Sequence variants of a minibinder against fluoroacetyl-CoA thioesterase

The target is a bacterial fluoroacetyl-CoA thioesterase.

Target sequence: MSAEIKPGLKGEARIKVDENSTAITYESGSVRVFATPAMVRLMEKAALSSVDPLLEPGLTTVGTKVEVKHLSATPVGMEVVVTSRLVEADGKRLLFEVEARDEAELIGSGLHERFIVKKESFLKRTEGKLTSR

Starting binder sequence: SKEEAIAEEAAMLFDENKPRMLRLMAPFLGPGSSLLIEYDVYDGLFELKARIRNADGEIVFKSIIRRLSQ

The predicted pose of the binder on its target:
């Protein structure tokens, strides 16, 4: 049974903060804390994971907007959990509210937009580069 | 559909250019900041736009990456 893609659809993604996700590795600082870009990536993952499995075969989503606040630092060794909630479905445009929390508090929140596209259209465009070279 | 074709081309360009924009943004990001990254396509031009505000709401970073979308 496939669920419908309607407001209220939820997603989740988790990461344990390690050296690969710190501000140092993302070059956004010299302190060993969870990087803002890593938080954004996790927010996108949560939204993607909630919707793409429910799409008809041959469809996927692509990101079209990120508008978020990073509220608090998180040290290496803590888990960050991101949740997403679909709040608007307007044709092929999907708007999500996203929140990130570490083990202590809310560390980020905002909006993320995705757009439903055909996988075949991407392949056709990519293969078109071969024929136009 | 025109909207679908626009979104597909924009998604390819967005994926290609977002890592560079994020690297440019990185020195200005951190707790207390807010960020906007979005794109538009019009007149055959892809624009990836980004803005960062600090804790006081002041814009501390603003940049645009432009590419031909054809």
């Amino acid at each position: 049974m496939s669920a419908e893609i309607k407001p209220g659809l939820k997603g989740e993604a988790r990461i344990k903060v390690d050296e690969n996700s710190t501000a140092i590795t993302y070059e956004s600082g010299s302190v060993r804390v969870f990087a803002t870009p890593a938080m954004v990536r996790l927010m996108e993952k949560a939204a993607l994971s909630s919707v793409d499995p429910l799409l008809e075969p041959g469809l996927t989503t692509v990101g079209t907007k990120v508008e978020v606040k990073h509220l608090s630092a998180t040290p290496v060794g803590m888990e960050v959990v991101v949740t997403s909630r679909l709040v608007e479905a307007d044709g092929k445009r999907l708007l999500f509210e996203v929140e990130a929390r570490d083990e202590a508090e809310l560390i980020g929140s905002g909006l993320h937009e995705r757009f439903i596209v055909k996988k075949e259209s991407f392949l056709k465009r990519t293969e078109g580069k071969l024929t136009s070279r | 559909s025109k909207e679908e074709a626009i979104a597909e081309e924009a998604a390819m360009l967005f994926d290609e250019n977002k890592p560079r924009m994020l690297r440019l943004m990185a020195p200005f990001l951190g707790p207390g900041s807010s960020l906007l990254i979005e794109y538009d396509v019009y007149d055959g031009l892809f624009e990836l736009k980004a803005r960062i505000r600090n804790a006081d709401g002041e814009i501390v970073f603003k940049s645009i990456i432009r590419r031909l979308s054809q």

All structures are computed models, and every effect on binding is predicted from their interfaces rather than measured.

The first variant carries Y39L in the binder's first strand, where Y39 rests against target T64. The binder bearing this edit is predicted to perform like the starting design, which remains the parent sequence, meaning the best design so far and the basis for the next variant. L39 forms a backbone hydrogen bond with T64. Elsewhere, binder F14 and K18 settle against target K65 and E44, respectively, while binder E9 loses its salt bridge to target R125. An aliphatic side chain appears to be an adequate substitute for the ring.

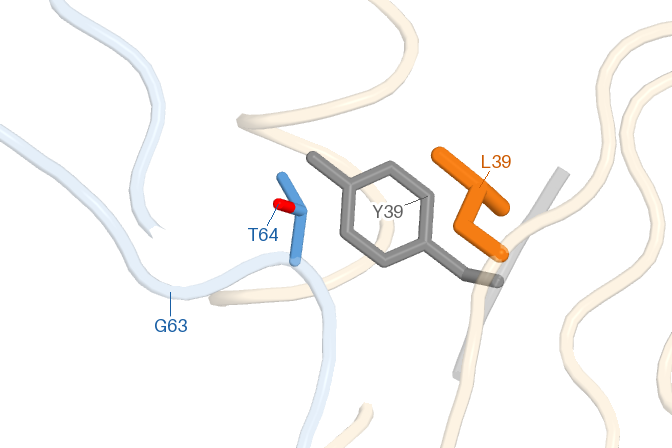
Y39L beside target G63 and T64, with the old side chain in gray, the new one in orange and target residues in blue. Each close-up shows one of several predicted models, with close polar atoms joined by dashes; the discussion ignores those that don't recur across predictions.

K18L replaces a lysine in the binder's first helix that forms a salt bridge with target E44. Predicted binding after this edit is better than that of the parent sequence, and K18L is carried forward. L18 only grazes E44, while binder F14 gains contact with target K65. The salt bridge may have been worth little after the cost of desolvating its charges, and leucine may help seat the helix.

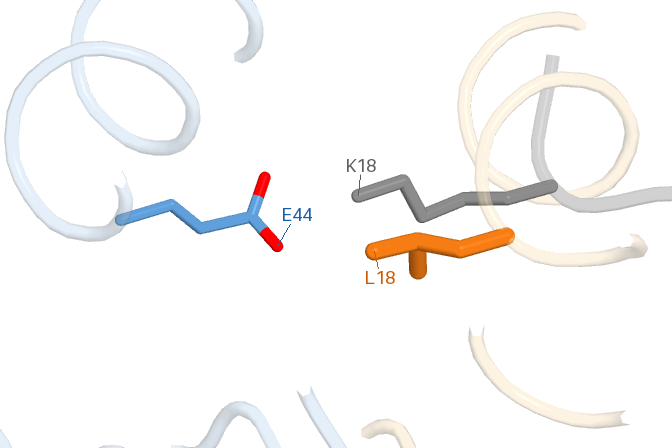
K18L and target E44.

I52A, in the second strand, and D56A, in a loop, shorten two binder residues that have no consistent contact with the target. Modelled engagement persists essentially unchanged, and neither edit is kept. The alanines also make no lasting contact, which suggests that the original side chains contribute little to the interface.

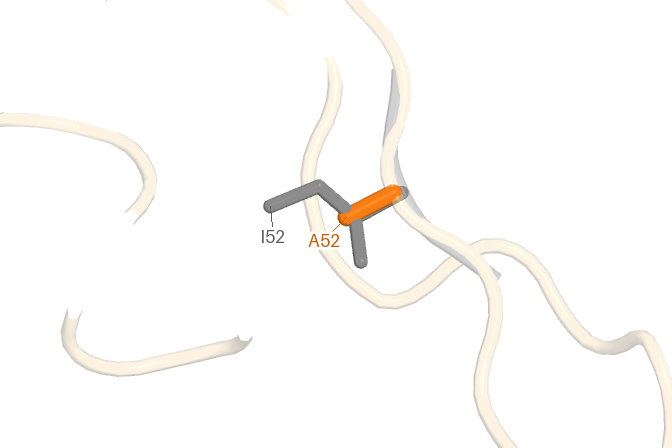
I52A, with no target residue near enough to be drawn.

The next variant combines D15S and P31S. Binder D15, in the first helix, lies against target V62, and P31, in the loop before the first strand, nestles against target H70, S72 and A73. The pair yields a binder predicted to grip the target far less firmly than the parent sequence, and it is set aside. S15 has no stable partner, and S31 trades the proline's packing for a hydrogen bond to the backbone of target L71. Contacts also shift along the helix, where binder E8 loses its hydrogen bond to target K118 and binder A11 moves from target F115 to V62. A loop loosened by the loss of proline is a plausible cause, but the two edits cannot be separated.

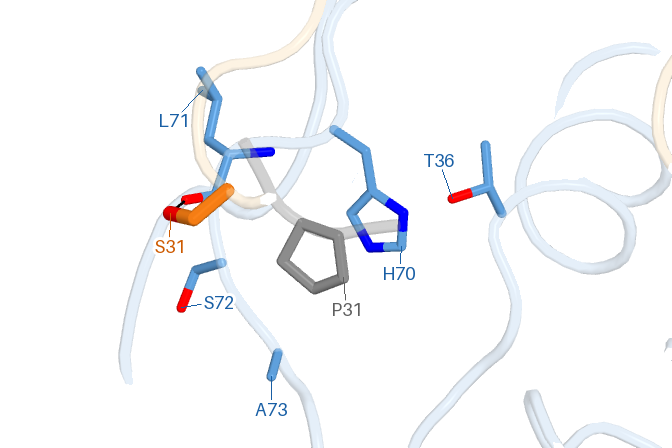
P31S with target T36, H70, L71, S72 and A73.

F14A and L35R are made together. Binder F14 reaches from the first helix to target G63, T64 and K65, while L35, in the first strand, both packs against target V68 and pairs with its backbone. The binder bearing these edits is predicted to underperform the parent sequence by a wide margin and is dropped. It cannot be placed reliably on the target, so no new contacts can be assigned. Removing an aromatic ring and bringing a charge to a nonpolar patch could each be costly, and either or both may be responsible.

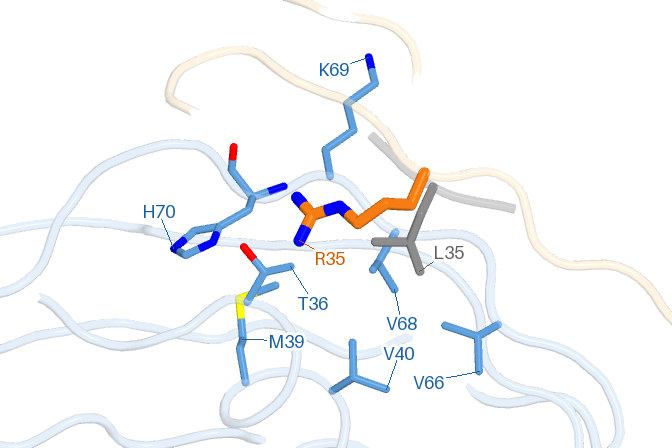
L35R superimposed on the pose of the parent sequence, with target T36, M39, V40, V66, V68, K69 and H70.

Y39Q puts a polar amide in place of the binder tyrosine that leans on target T64. Computed binding is worse than that of the parent sequence, so Y39 stays. Q39 still touches T64 and hydrogen bonds to its backbone, and binder L36 and E38 gain contact with target K65, but binder R67 comes close to the like charge of target R125. Leucine makes the same backbone bond without a penalty, so the loss may reflect reduced hydrophobicity at position 39, the new repulsion, or both.

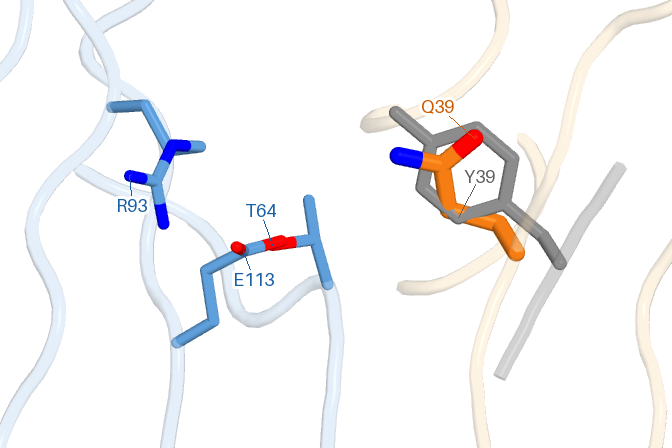
Y39Q with target T64, R93 and E113.

E38T and L48M alter the binder's first and second strands, respectively. E38 only brushes target T64 and K65, and L48 has no regular partner on the target. Predicted engagement intensifies, and this variant becomes the parent sequence. T38 remains at the fringe and M48 makes no sustained contact, although binder L35 now also meets target V66. The effect may be indirect, arising from threonine's preference for strands or from altered packing within the binder, and this variant alone cannot assign it to either edit.

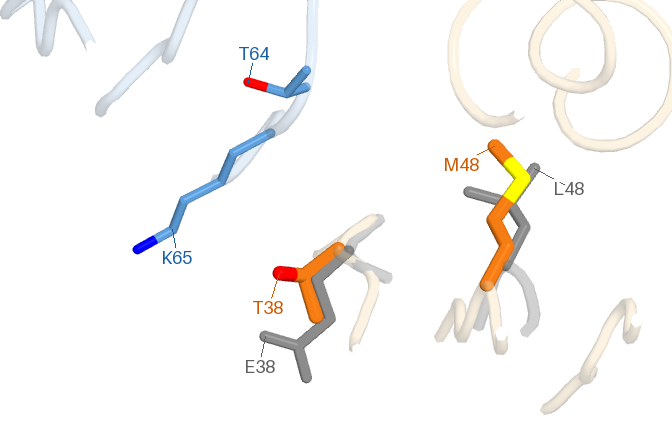
E38T and L48M, shown with target T64 and K65.

T38E restores glutamate at the binder position that skims target T64 and K65, leaving M48 in place. It yields a binder expected to grip the target about as firmly as the parent sequence, which keeps T38. The glutamate makes the same marginal contacts. This points to L48M as the likelier source of the preceding gain, although no direct contact explains it.

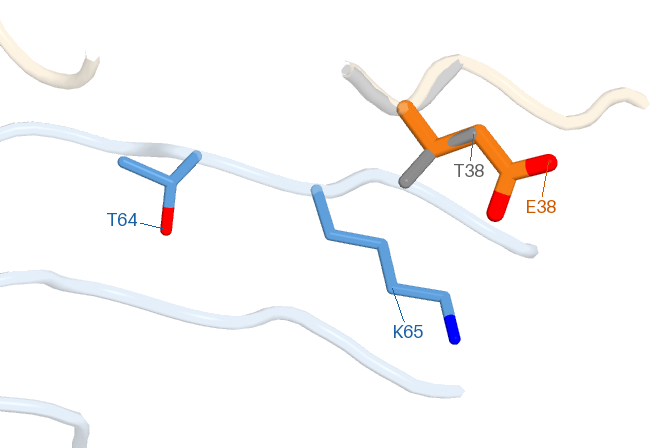
T38E beside target T64 and K65.

M12W enlarges a residue of the binder's first helix that sits against target V117, S121, F122 and R125. The binder bearing tryptophan performs like the parent sequence in the prediction, and M12 is retained. W12 contacts target T60, V62, V117 and F122 and hydrogen bonds to S121. Binder E8 also gains packing against S121, while binder L35 loses target V66. The site evidently has room for a large ring, but the added bulk brings no clear benefit.

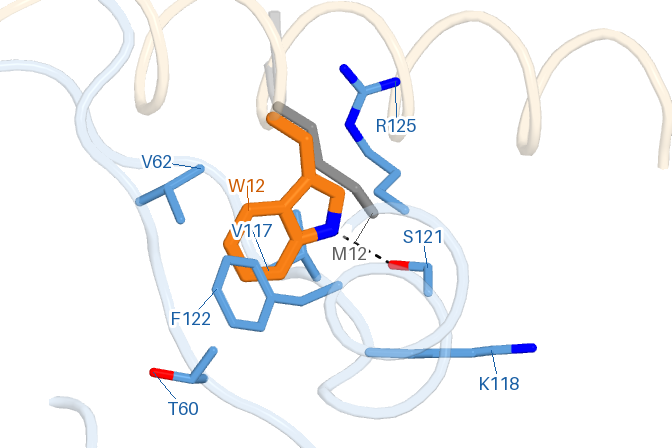
M12W among target T60, V62, V117, K118, S121, F122 and R125.

M12E places a negative charge at the same binder position, where methionine touches target V117, S121, F122 and R125. Binding after this edit is predicted to be worse than that of the parent sequence, and the edit is discarded. E12 forms a salt bridge with R125 and hydrogen bonds with F122 and R125, but keeps its packing only with F122. These polar interactions probably fail to repay the lost nonpolar contact and the cost of partly burying a carboxylate.

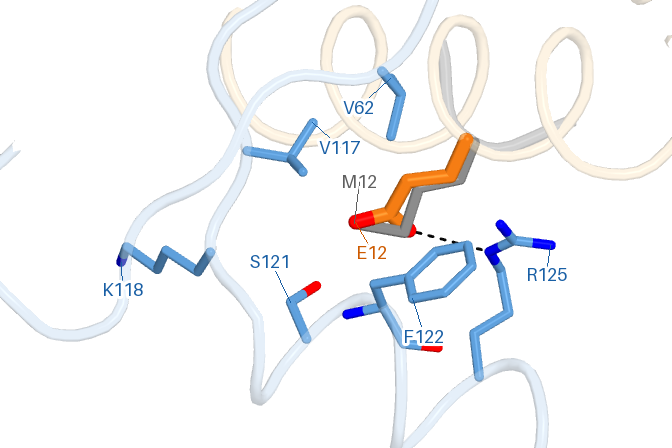
M12E among target V62, V117, K118, S121, F122 and R125.

F14Y adds a hydroxyl to the binder ring that lies over target G63 and T64. Computed engagement stays about level, and the parent sequence keeps F14. Y14 preserves both contacts and reaches target K65, while binder I37 loses its packing against target V66. Either ring seems able to cover the flat surface that a glycine leaves exposed.

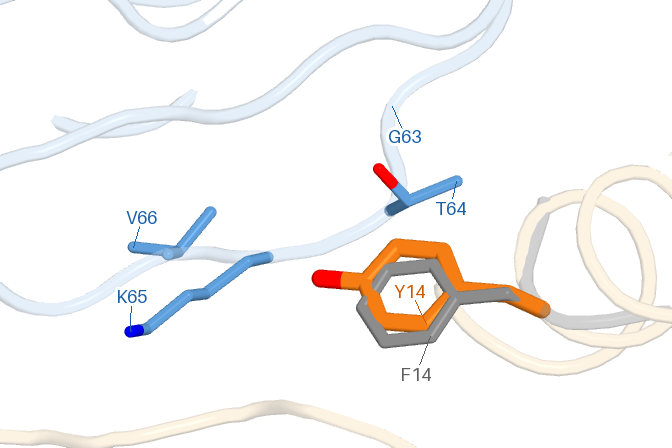
F14Y with target G63, T64, K65 and V66.

N54T changes a residue in the binder's second strand that has no persistent contact with the target. It yields a binder predicted to grip the target more firmly than the parent sequence, and it is carried forward. T54 likewise stays out of the interface. Elsewhere, binder T38 settles against target K65, binder L35 loses target V66, and binder D15 approaches the like charge of target E44. These shifts do not explain the gain, which may instead come from β-branched threonine steadying the strand.

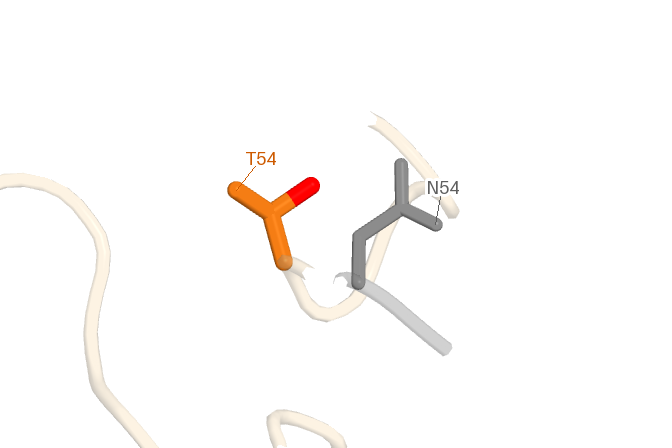
N54T, with no target residue close enough to appear.

E16R reverses the charge of a residue in the binder's first helix that forms a salt bridge with target R125. The binder bearing E16R is predicted to perform like the parent sequence, and the edit is not adopted. R16 lies against R125 despite their shared charge, and binder E8 loses a hydrogen bond to target S121. The salt bridge thus appears dispensable, perhaps because water screens the charges and arginine side chains can stack.

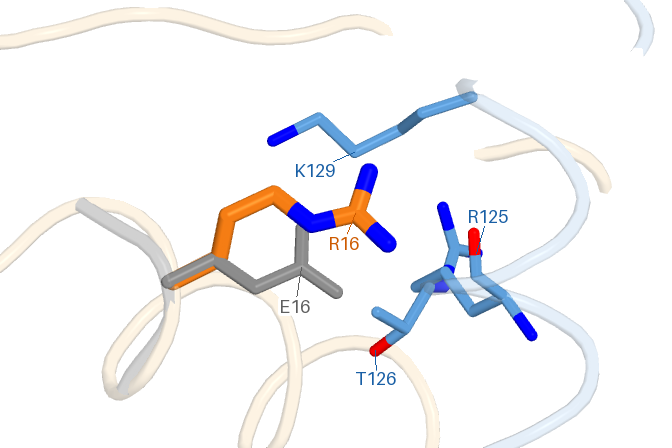
E16R with target R125, T126 and K129.

M12I is paired with T38E. In the parent sequence, binder M12 contacts target S121, F122 and R125, and binder T38 contacts target K65. Modelled binding is on par with that of the parent sequence, which is left as it is. I12 keeps S121 and F122 but gives up R125, and E38 only brushes target T64 and K65, while binder L36 picks up contact with K65. Isoleucine seems to supply enough nonpolar surface, and position 38 again appears permissive.

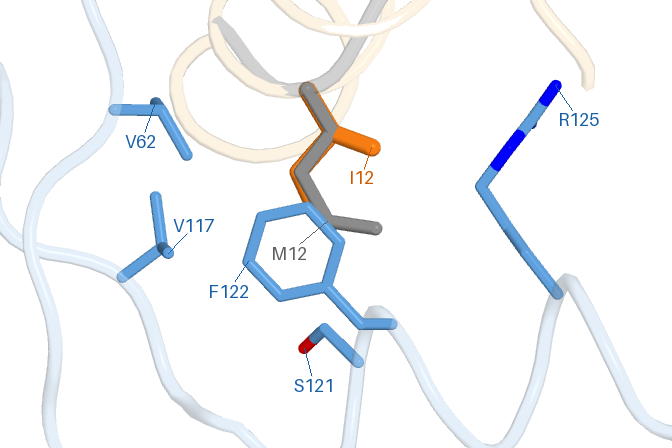
M12I in the variant that also carries T38E, with target V62, V117, S121, F122 and R125.

M12I is also combined with L36T, replacing both the binder methionine beside target S121, F122 and R125 and the first-strand leucine that rests on target E67. Predicted engagement is essentially unchanged, and neither edit is kept. I12 lies against target V117, S121 and F122, and T36 maintains the contact with E67. A smaller, polar residue suited to strands is apparently sufficient opposite this glutamate.

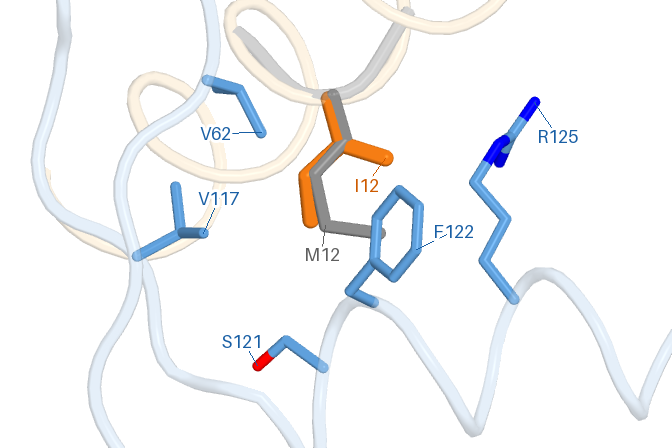
M12I in the variant that also carries L36T, with target V62, V117, S121, F122 and R125.

A26T enlarges an alanine in the binder's first helix that sits against target S28. The edit yields a binder expected to hold the target about as firmly as the parent sequence, so A26 stays. T26 loses the S28 contact and only glances off target P37, suggesting that the original contact contributes little.

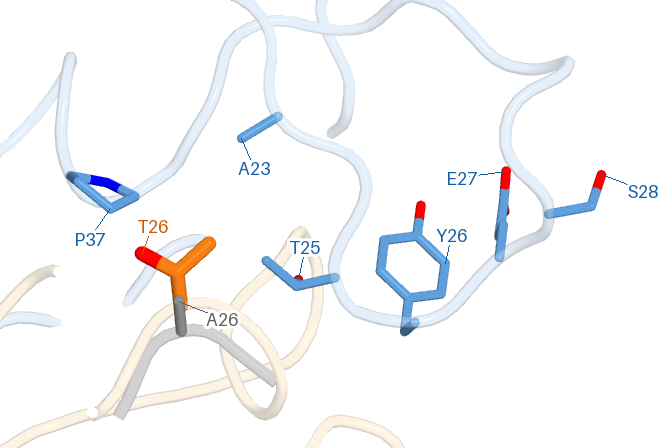
A26T with target A23, T25, Y26, E27, S28 and P37.

The best design overall carries K18L, E38T, L48M and N54T. It is predicted to bind far better than the starting design, and its interface is modelled with confidence.

Final binder sequence: SKEEAIAEEAAMLFDENLPRMLRLMAPFLGPGSSLLITYDVYDGLFEMKARIRTADGEIVFKSIIRRLSQ

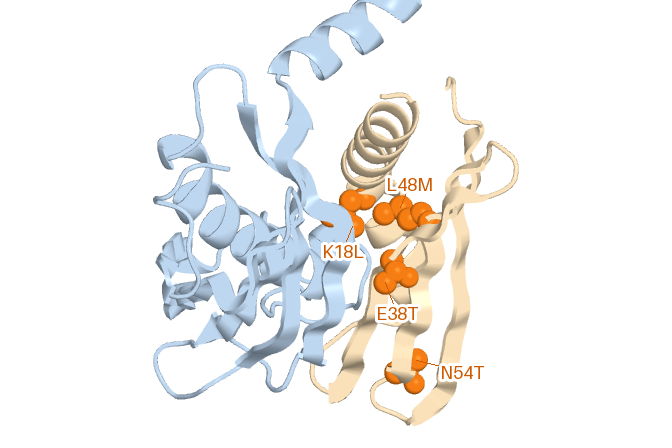
The final complex, with the target in pale blue, the binder in pale orange and the side chains that differ from the start as orange spheres.

The predictions favor a binder that pairs a strand with the target's own and lays a helix alongside it. Binder G32, S33, L35 and I37 supply backbone hydrogen bonds to target H70, V68 and V66, with the nonpolar L35 and I37 resting on the two valines. In the preceding loop, binder L29 covers target T36 and P37, and binder P31 fits against target H70, S72 and A73. On the helix, the models favor an aromatic ring at position 14, either phenylalanine or tyrosine, over target G63 and T64, and a hydrophobic residue at position 12 against target F122, where methionine, tryptophan and isoleucine all serve. Leucine is preferred to lysine at binder position 18, and tyrosine or leucine suits position 39.

The predictions disfavor glutamate at binder position 12 and glutamine at 39, even though both add hydrogen bonds. They strongly disfavor D15S with P31S and F14A with L35R, although the share of each edit is unresolved. Binder positions 16, 26, 36, 38, 52 and 56 tolerate the replacements tried. Overall, the models reward nonpolar packing more than additional salt bridges, and they also favor T54 and probably M48, second-strand residues that may support the binder's fold without directly engaging the target.